A minibinder against a RelE/ParE family toxin: side-chain chemistry at a two-helix site

The target is a type II toxin-antitoxin system RelE/ParE family toxin from Rhodospirillales; the sequence shown may be one domain of it. The site poses a mixed chemical problem. Two target helices and a neighbouring strand offer hydrophobic side chains, but acidic and basic residues are scattered among them, and one stretch is lined with small residues. A binder must cover the greasy surface without burying unpaired charge, and must fit closely where the target has little side chain to offer. Structures and effects here are computed, not measured: each effect comes from comparing a structure prediction model's interface scores.

Target sequence: MRITFSPAAQTDLEEIGDAIASDNPSRAISFIQEIRQHCDAIVTAPRAAPERNDLAPGLRMLVHGNYLIFYRILDREIRIERVLHGARNILALLG

Starting minibinder, 70 residues: DRKEEFKKLLDDFKPAAKRNPKVRKAFYKAIDWFTKVFDSIDDDDDDDDDYYFIFRILMSIFRRLLRRSA

Predicted complex (target, then binder):
């Protein structure tokens, strides 16, 4: 089983990384490293994170600092759907 | 292919890294990380797709850094 990032999640990470890099390029890189490492840990226990079916069917959520990582378990992959700042309007961004 | 594209980006980035301490620090952090990642992947290994997202994100960040340093 492998980790993949949806186009929306890739865009989310590019936007977050670019915003951080404006002031702190090294932190932008370490943030991306941290997110990838957290996502890699999903493979060891894919069903441990709580489901958020209230937001979307089958969606699961992880907390990473001030950010939320949303993913689904698919046949041969765990697909990261979004990475969003927890203060944003999550429902509108997922809708 | 991804490894070769990353190596080309690193070569293009070196002059900007010499000019800017924040850019230099980011450059070394990325090198350290990708050296560890790419040392674990064979050239013919399909696991390259599992690391493709990292490469694309870092290329986007590095291009922005290069643009600001130019």
């Amino acid at each position: 089983m492998r980790i993949t990032f949806s186009p929306a999640a890739q865009t989310d990470l590019e936007e977050i990384g670019d915003a951080i890099a404006s002031d702190n390029p090294s932190r932008a890189i370490s943030f991306i490293q941290e997110i990838r490492q957290h996502c890699d840990a999903i493979v060891t226990a894919p069903r441990a994170a709580p489901e958020r079916n209230d937001l979307a069917p089958g969606l699961r959520m992880l907390v990473h600092g001030n950010y939320l990582i949303f993913y689904r378990i698919l046949d041969r992959e765990i697909r990261i759907e979004r990475v969003l700042h927890g203060a944003r309007n999550i429902l509108a961004l997922l809708g | 292919d991804r490894k070769e594209e990353f190596k080309k980006l690193l070569d293009d980035f070196k002059p900007a890294a010499k000019r800017n301490p924040k850019v230099r620090k980011a450059f070394y952090k990325a090198i350290d990380w990708f050296t560890k990642v790419f040392d674990s992947i064979d050239d013919d290994d399909d696991d390259d797709d599992d690391y493709y997202f990292i490469f694309r994100i870092l290329m986007s960040i590095f291009r922005r850094l290069l643009r600001r340093s130019a």

The binder meets the target through its helices 2 and 3. Helix 2 runs along target residues P25 to Q33, while helix 3 spans F5, L13, E14, G17, D18 and A21, and also reaches I29, I32 and R36. The starting design is the first current lead, and each round is compared with the lead of its moment.

1. The first round combines W33->F on helix 2 with F62->I on helix 3. The variant is expected to bind about as well as the starting design, which remains the current lead. Binder W33 lies against target I32 and Q33; F33 keeps only Q33. F62 covers target I29, and I62 has no steady contact. Elsewhere, binder R56 forms a salt bridge with target E14 and I61 reaches A28. These new contacts may offset the loss of aromatic surface.

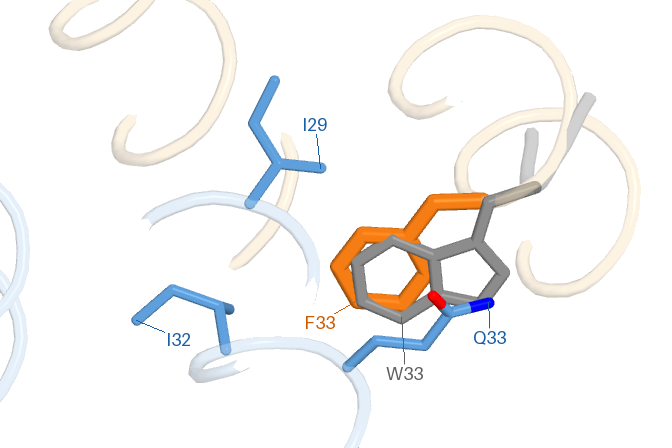
Close-up of W33->F, with the old side chain in gray, the new one in orange and target residues I29, I32 and Q33 in blue. In every panel, a dashed line is a polar contact in that particular model; only those that persist from model to model count as bonds in the text.

2. Three helix 3 mutations come together: D50->E, I61->A and R68->Y. The result is expected to be a weaker binder, and the lead stands. In the lead, D50 only grazes target I3 and R36, I61 sits against G17, and R68 hydrogen-bonds to the backbone of A21 while touching S22. The variant's complex is not placed reliably, so its contacts cannot be compared. Alanine's smaller hydrophobic surface at 61 may contribute, but no single mutation can be blamed.

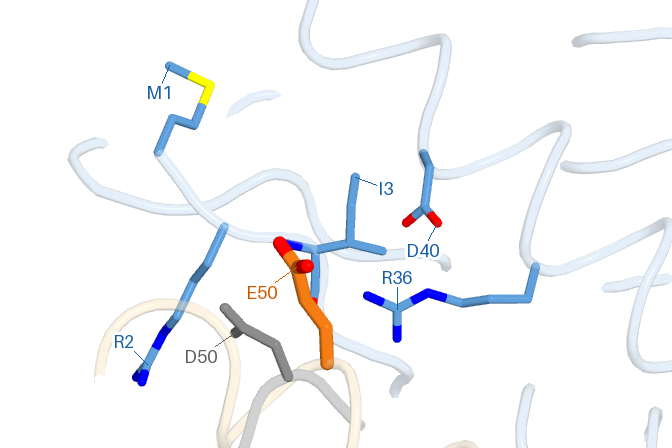
Close-up of D50->E, with the variant laid onto the earlier design's pose and target residues M1, R2, I3, R36 and D40 drawn.

3. This round mutates Y51->R, I61->T and F62->Y, all on helix 3. A predicted loss follows, and none of the three is carried forward. Y51 has only a marginal contact with target R36, whereas I61 meets G17 and F62 meets I29. Again the model gives no dependable placement for the variant. One plausible contributor is charge: R51 would bring a second positive group near target R36.

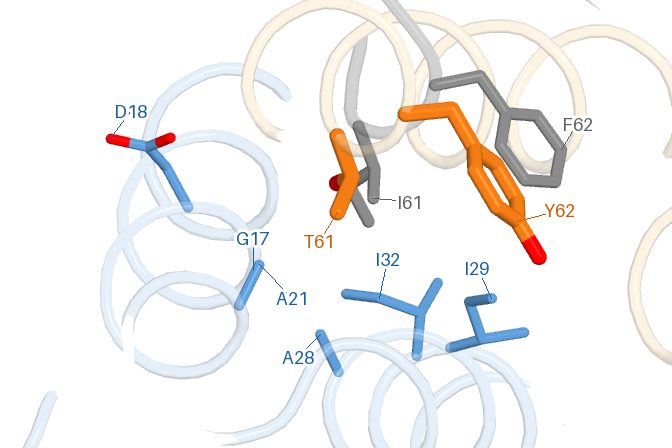
Close-up of I61->T and F62->Y, with target residues G17, D18, A21, A28, I29 and I32 drawn.

4. Here Y51->H, F53->Y and R68->S are introduced on helix 3. The modelled interface holds level, so the lead is unchanged. H51 and Y53 both hydrogen-bond to target R36; Y53 keeps F5 but exchanges L13 for Q10. Binder D50 now pairs with target R2, and R56 with E14. Against this, S68 loses R68's contacts with A21 and S22, and K29 loses S30. The added polar contacts probably balance those losses.

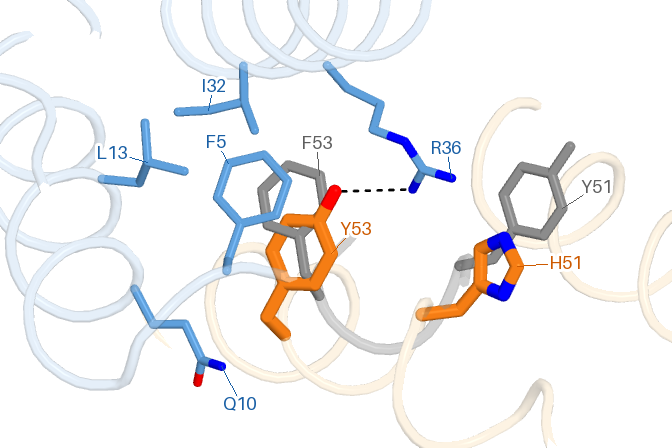
Close-up of F53->Y and Y51->H, with target residues F5, Q10, L13, I32 and R36 drawn.

5. The mutations are D50->S, I54->M and L65->R, again on helix 3. No clear change in binding is predicted, and the starting design stays in place. S50 hydrogen-bonds to target R36. M54 retains I54's contact with R36 and adds F5 and I32. R65 gives up P25 for a salt bridge with D18 and contacts with A21 and S22. L58 gains I32, while K29 loses S26. At 65, charge attraction may be standing in for hydrophobic contact.

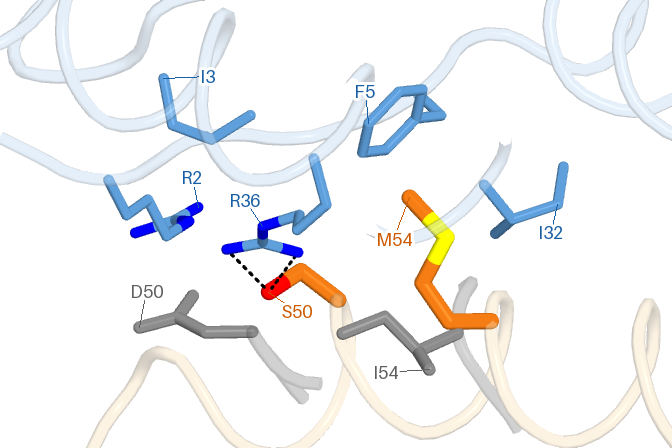
Close-up of D50->S and I54->M, with target residues R2, I3, F5, I32 and R36 drawn.

6. Helix 3 receives I54->W, I57->L and F62->L. The modelled interface improves, and all three mutations enter the current lead. W54 keeps I54's contact with target R36 and adds F5 and I35. L57 preserves the contacts with L13, E14 and I32, whereas L62 merely grazes I29. Nearby, binder A26 gains S26, I61 gains I32, and R68 forms a salt bridge with D18. Tryptophan's large aromatic surface is a likely contributor, though the three mutations are not separated.

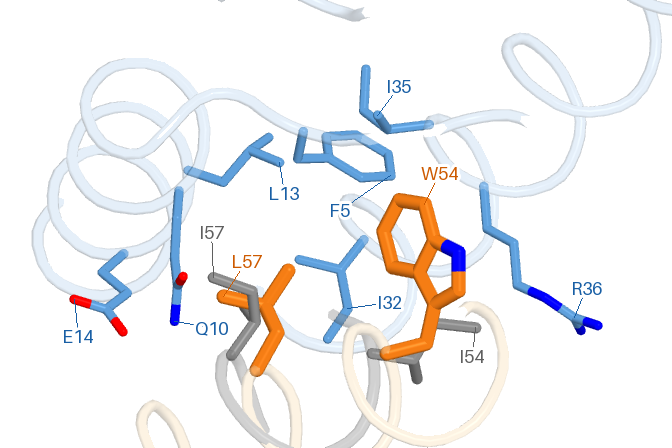
Close-up of I57->L and I54->W, with target residues F5, Q10, L13, E14, I32, I35 and R36 drawn.

7. K25->R on helix 2 is combined with F53->H and I61->L on helix 3. The predicted binding is essentially unaltered, so the lead from round 6 remains. R25 has a weaker contact with target S26 than K25. H53 keeps F5 and gains T4, but loses Q10 and L13. L61 keeps G17 and trades I32 for A28 and I29, while L58 loses I29 and W54 reaches C39. Leucine's similar size and hydrophobicity may explain why 61 accepts it.

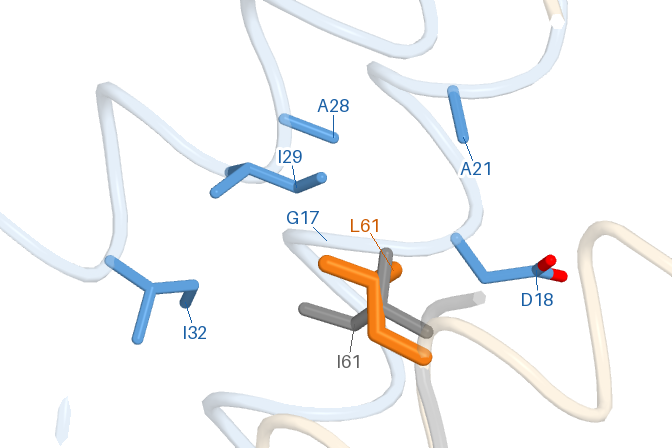
Close-up of I61->L, with target residues G17, D18, A21, A28, I29 and I32 drawn.

8. The helix 3 mutations are L57->R, S60->R and L65->V. The model expects binding comparable to the lead, which is retained. R57 exchanges L57's contacts with target L13 and I32 for a salt bridge with E14. R60 pairs with both E14 and D18, and V65 keeps P25. K29 gains a hydrogen bond to S30, but K22 loses P25 and R68 loses its salt bridge with D18. The new arginines suit this acidic patch, which may compensate for the lost hydrophobic contact.

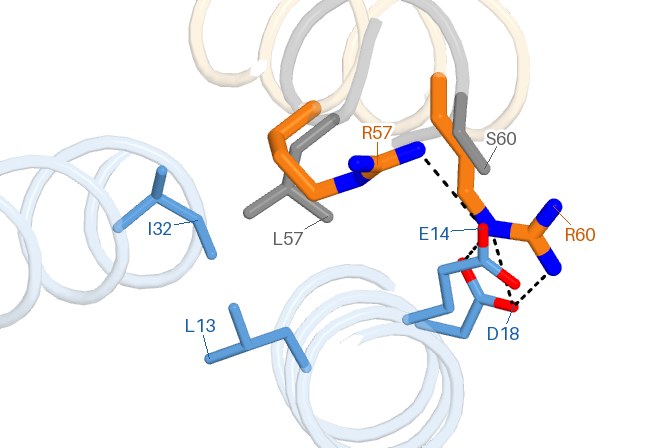
Close-up of L57->R and S60->R, with target residues L13, E14, D18 and I32 drawn.

9. Two positions on helix 3 change: L58->E and L62->F. A large predicted loss results, and the lead is kept. L58 packs against target I29; E58 gives that up and makes only slight contact with I32 and Q33. F62 does cover I29 more fully than L62. On helix 2, however, K22 and A26 lose P25, and K25 loses S26. A charged glutamate is probably a poor replacement for leucine beside I29.

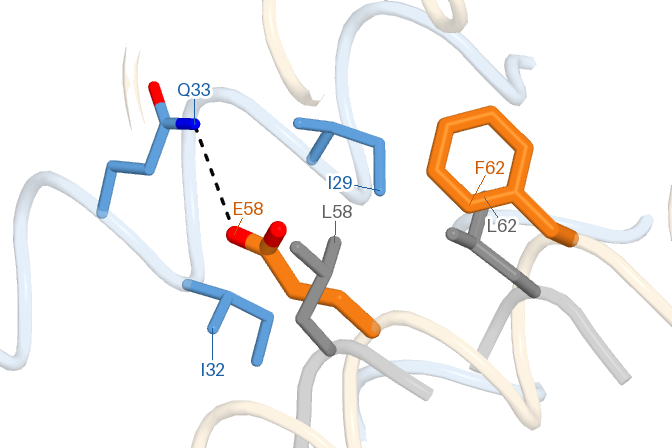
Close-up of L58->E and L62->F, with target residues I29, I32 and Q33 drawn.

10. L62->V and R68->Y are made together near the end of helix 3. The variant is expected to be a far weaker binder, and neither mutation is adopted. In the lead, L62 has slight contact with target I29, while R68 forms a salt bridge with D18 and touches S22. The variant's position on the target is too uncertain to compare contacts. Lost charge alone is a doubtful explanation, since uncharged S68 was tolerated in round 4; tyrosine's bulk may matter more.

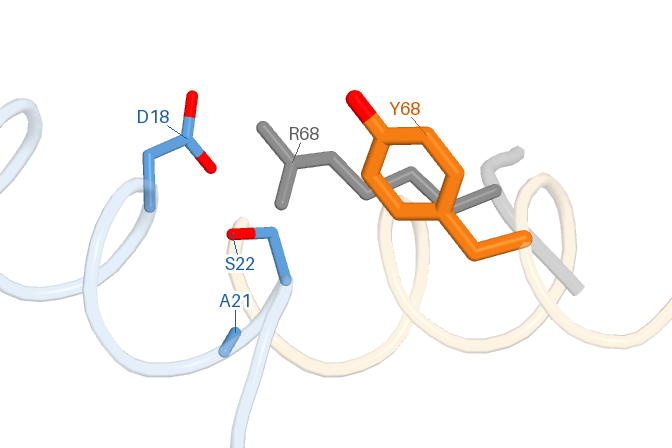
Close-up of R68->Y, with target residues D18, A21 and S22 drawn.

11. This round brings V23->L on helix 2 together with D47->N and L65->I on helix 3. There is a predicted gain, and the variant becomes the current lead. V23 has no steady target contact, but L23 reaches P25. I65 keeps L65's contact with P25 and adds A21. Position 47 touches nothing before or after. The extra hydrophobic contact around P25 and A21 probably helps, although the mutations are not tested apart.

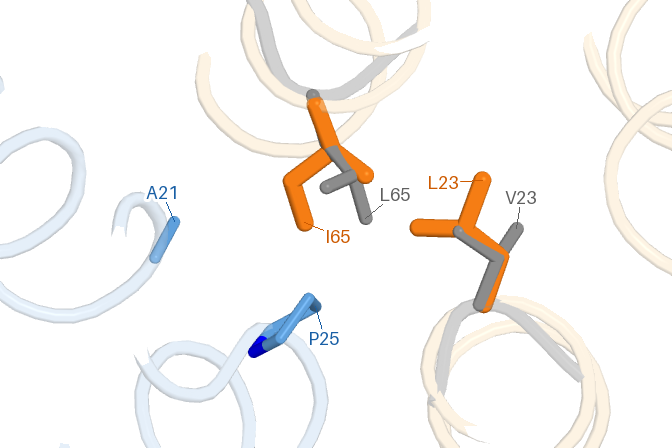
Close-up of L65->I and V23->L, with target residues A21 and P25 drawn.

12. The mutations are A26->L on helix 2 and L58->F and R68->F on helix 3. The modelled interface deteriorates sharply, leaving the lead as it was. L26 keeps target P25 and S26 and adds I29; F58 still meets I29. F68 retains S22 but loses the salt bridge with D18. Meanwhile L23 loses P25, and both K25 and K29 lose S26. The added bulk may disrupt close packing here, though its source cannot be assigned to one residue.

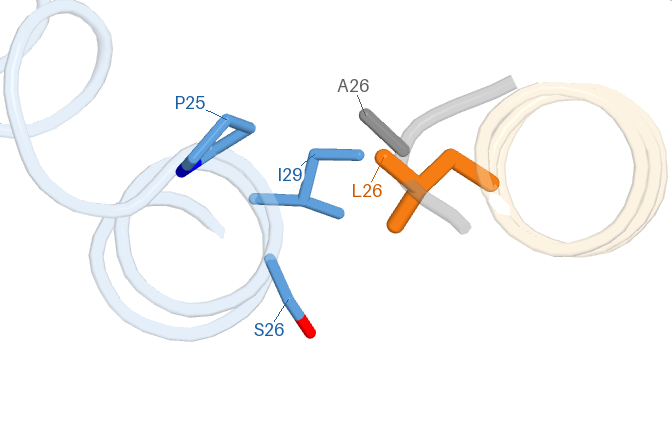
Close-up of A26->L, with target residues P25, S26 and I29 drawn.

13. W33->F on helix 2 returns, now paired with D50->A on helix 3. This variant is expected to be a stronger binder than the lead and replaces it. F33 keeps W33's contacts with target I32 and Q33 and adds R36. A50 packs against F5, where D50 had only a slight contact with I3. An uncharged alanine plausibly suits F5 better than aspartate. W33->F brought no change alongside F62->I in round 1, so the gain cannot be credited to it alone.

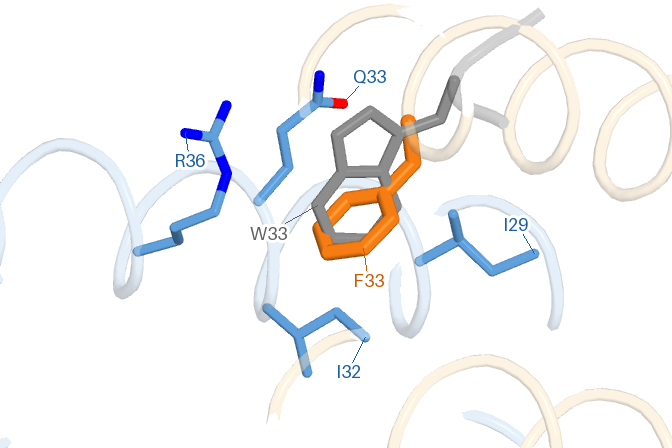
Close-up of W33->F, with target residues I29, I32, Q33 and R36 drawn.

14. K29->L and I31->N on helix 2 accompany I61->L on helix 3. Predicted binding stays level, and the lead from round 13 is retained. L29 keeps target I29 and adds S26, while position 31 has no steady contact in either form. L61 again holds G17 and exchanges I32 for A28 and I29, as L58 loses I29. Hydrophobic contact seems to be redistributed more than increased.

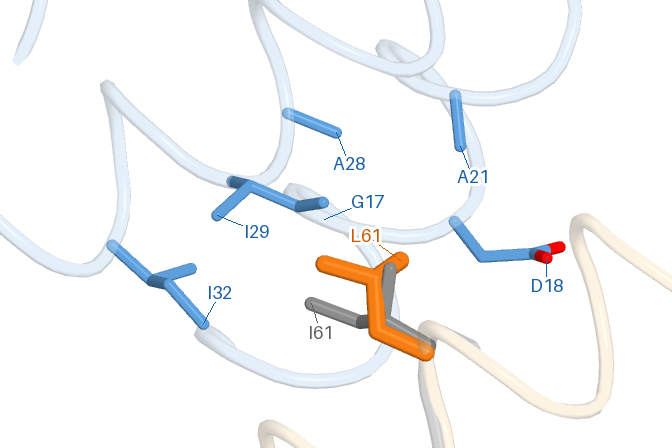
Close-up of I61->L, with target residues G17, D18, A21, A28, I29 and I32 drawn.

15. Two helix 2 lysines are replaced: K25->E and K29->L. The model sees no meaningful difference, so the lead does not change. E25 keeps K25's packing against target S26 and adds a hydrogen bond to it. L29 retains I29 and gains S26. Because serine is polar but uncharged, it may accommodate either sign of charge at position 25.

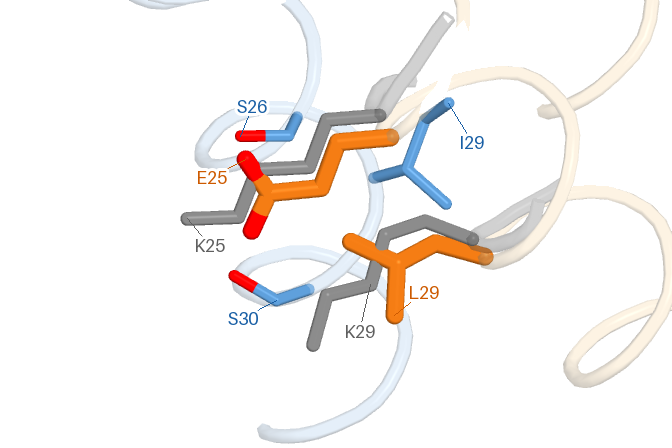
Close-up of K29->L and K25->E, with target residues S26, I29 and S30 drawn.

16. Helix 3 takes D49->E, I65->F and R68->Q. The predicted loss is large, and the lead is left intact. D49 forms a salt bridge with target R2; E49 loses it and only skims T4. F65 keeps P25 but gives up A21, and Q68 has weaker contact with S22 than R68. I61 gains A28. The broken salt bridge probably contributes, but the three effects remain entangled.

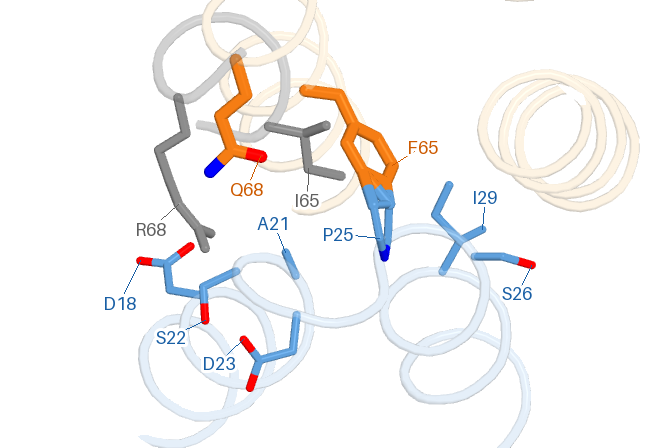
Close-up of I65->F and R68->Q, with target residues D18, A21, S22, D23, P25, S26 and I29 drawn.

17. The mutations are K36->E on helix 2, D43->A in the loop and I61->L on helix 3. Binding is predicted to be about equal to the lead's, which is kept. K36 barely reaches target Q33, whereas E36 hydrogen-bonds to Q33 and Q37 and forms a salt bridge with R36. Position 43 makes no steady contact in either form, and L61 repeats its exchange of I32 for A28 and I29. The contacts do not explain why E36's additions bring no gain.

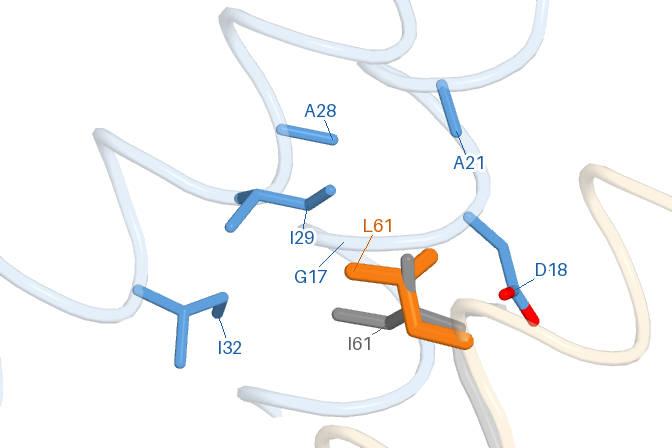
Close-up of I61->L, with target residues G17, D18, A21, A28, I29 and I32 drawn.

18. Both mutations lie on helix 1: R2->V and F6->L. The expected binding is much the same, and the lead is unchanged. Neither position has a steady target contact before or after. The only listed difference is at binder W54, which loses target L13. With both sites away from the interface, a small effect is unsurprising.

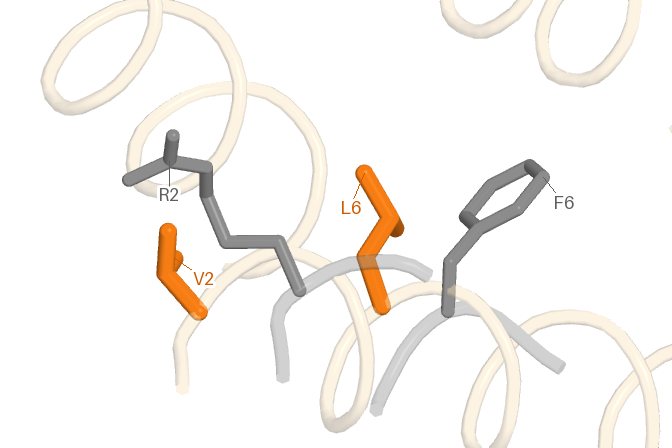
Close-up of R2->V and F6->L, with the old binder laid onto the new pose and no target residue close enough to be drawn.

The best design overall is the lead established in round 13. It carries V23->L, W33->F, D47->N, D50->A, I54->W, I57->L, F62->L and L65->I, and is predicted to be a far stronger binder than the starting design.

Final design: DRKEEFKKLLDDFKPAAKRNPKLRKAFYKAIDFFTKVFDSIDDDDDNDDAYYFWFRLLMSILRRILRRSA

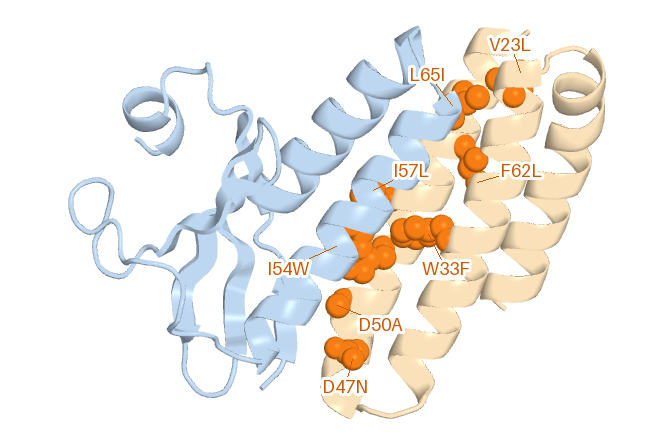
The whole final complex, with the target in pale blue, the binder in pale orange and the side chains that differ from the start as orange spheres.

What this target wants from a binder, as far as the predictions favor, is a hydrophobic core framed by well-placed charge. At the centre of helix 3, W54 spans target F5, L13, I32, I35 and R36, with F53 and L57 beside it. Position 53 also accepts tyrosine or histidine, and 57 accepts arginine near E14, without a predicted gain.

Next to I29, leucine at 58 is favored: glutamate and phenylalanine both appear in rounds with large losses. Position 61 suits isoleucine or leucine, while alanine and threonine appear only in losing combinations. Around P25 and A21, L23 and I65 fit well, and A26 stays small. Leucine at 26 and phenylalanine at 65 each accompany large losses, though never alone.

At the edges, D49 pairs with target R2, and R64 pairs with D18. Small, uncharged alanine at 50 suits F5, with the caveat that it arrived together with F33. Arginine remains the favored choice at 68; tyrosine, phenylalanine and glutamine all occur in losing rounds, although serine was tolerated once. Positions 25 and 29 are more permissive. The main things to avoid are charge against I29, excess bulk beside the small residues, and loss of the pairing with R2.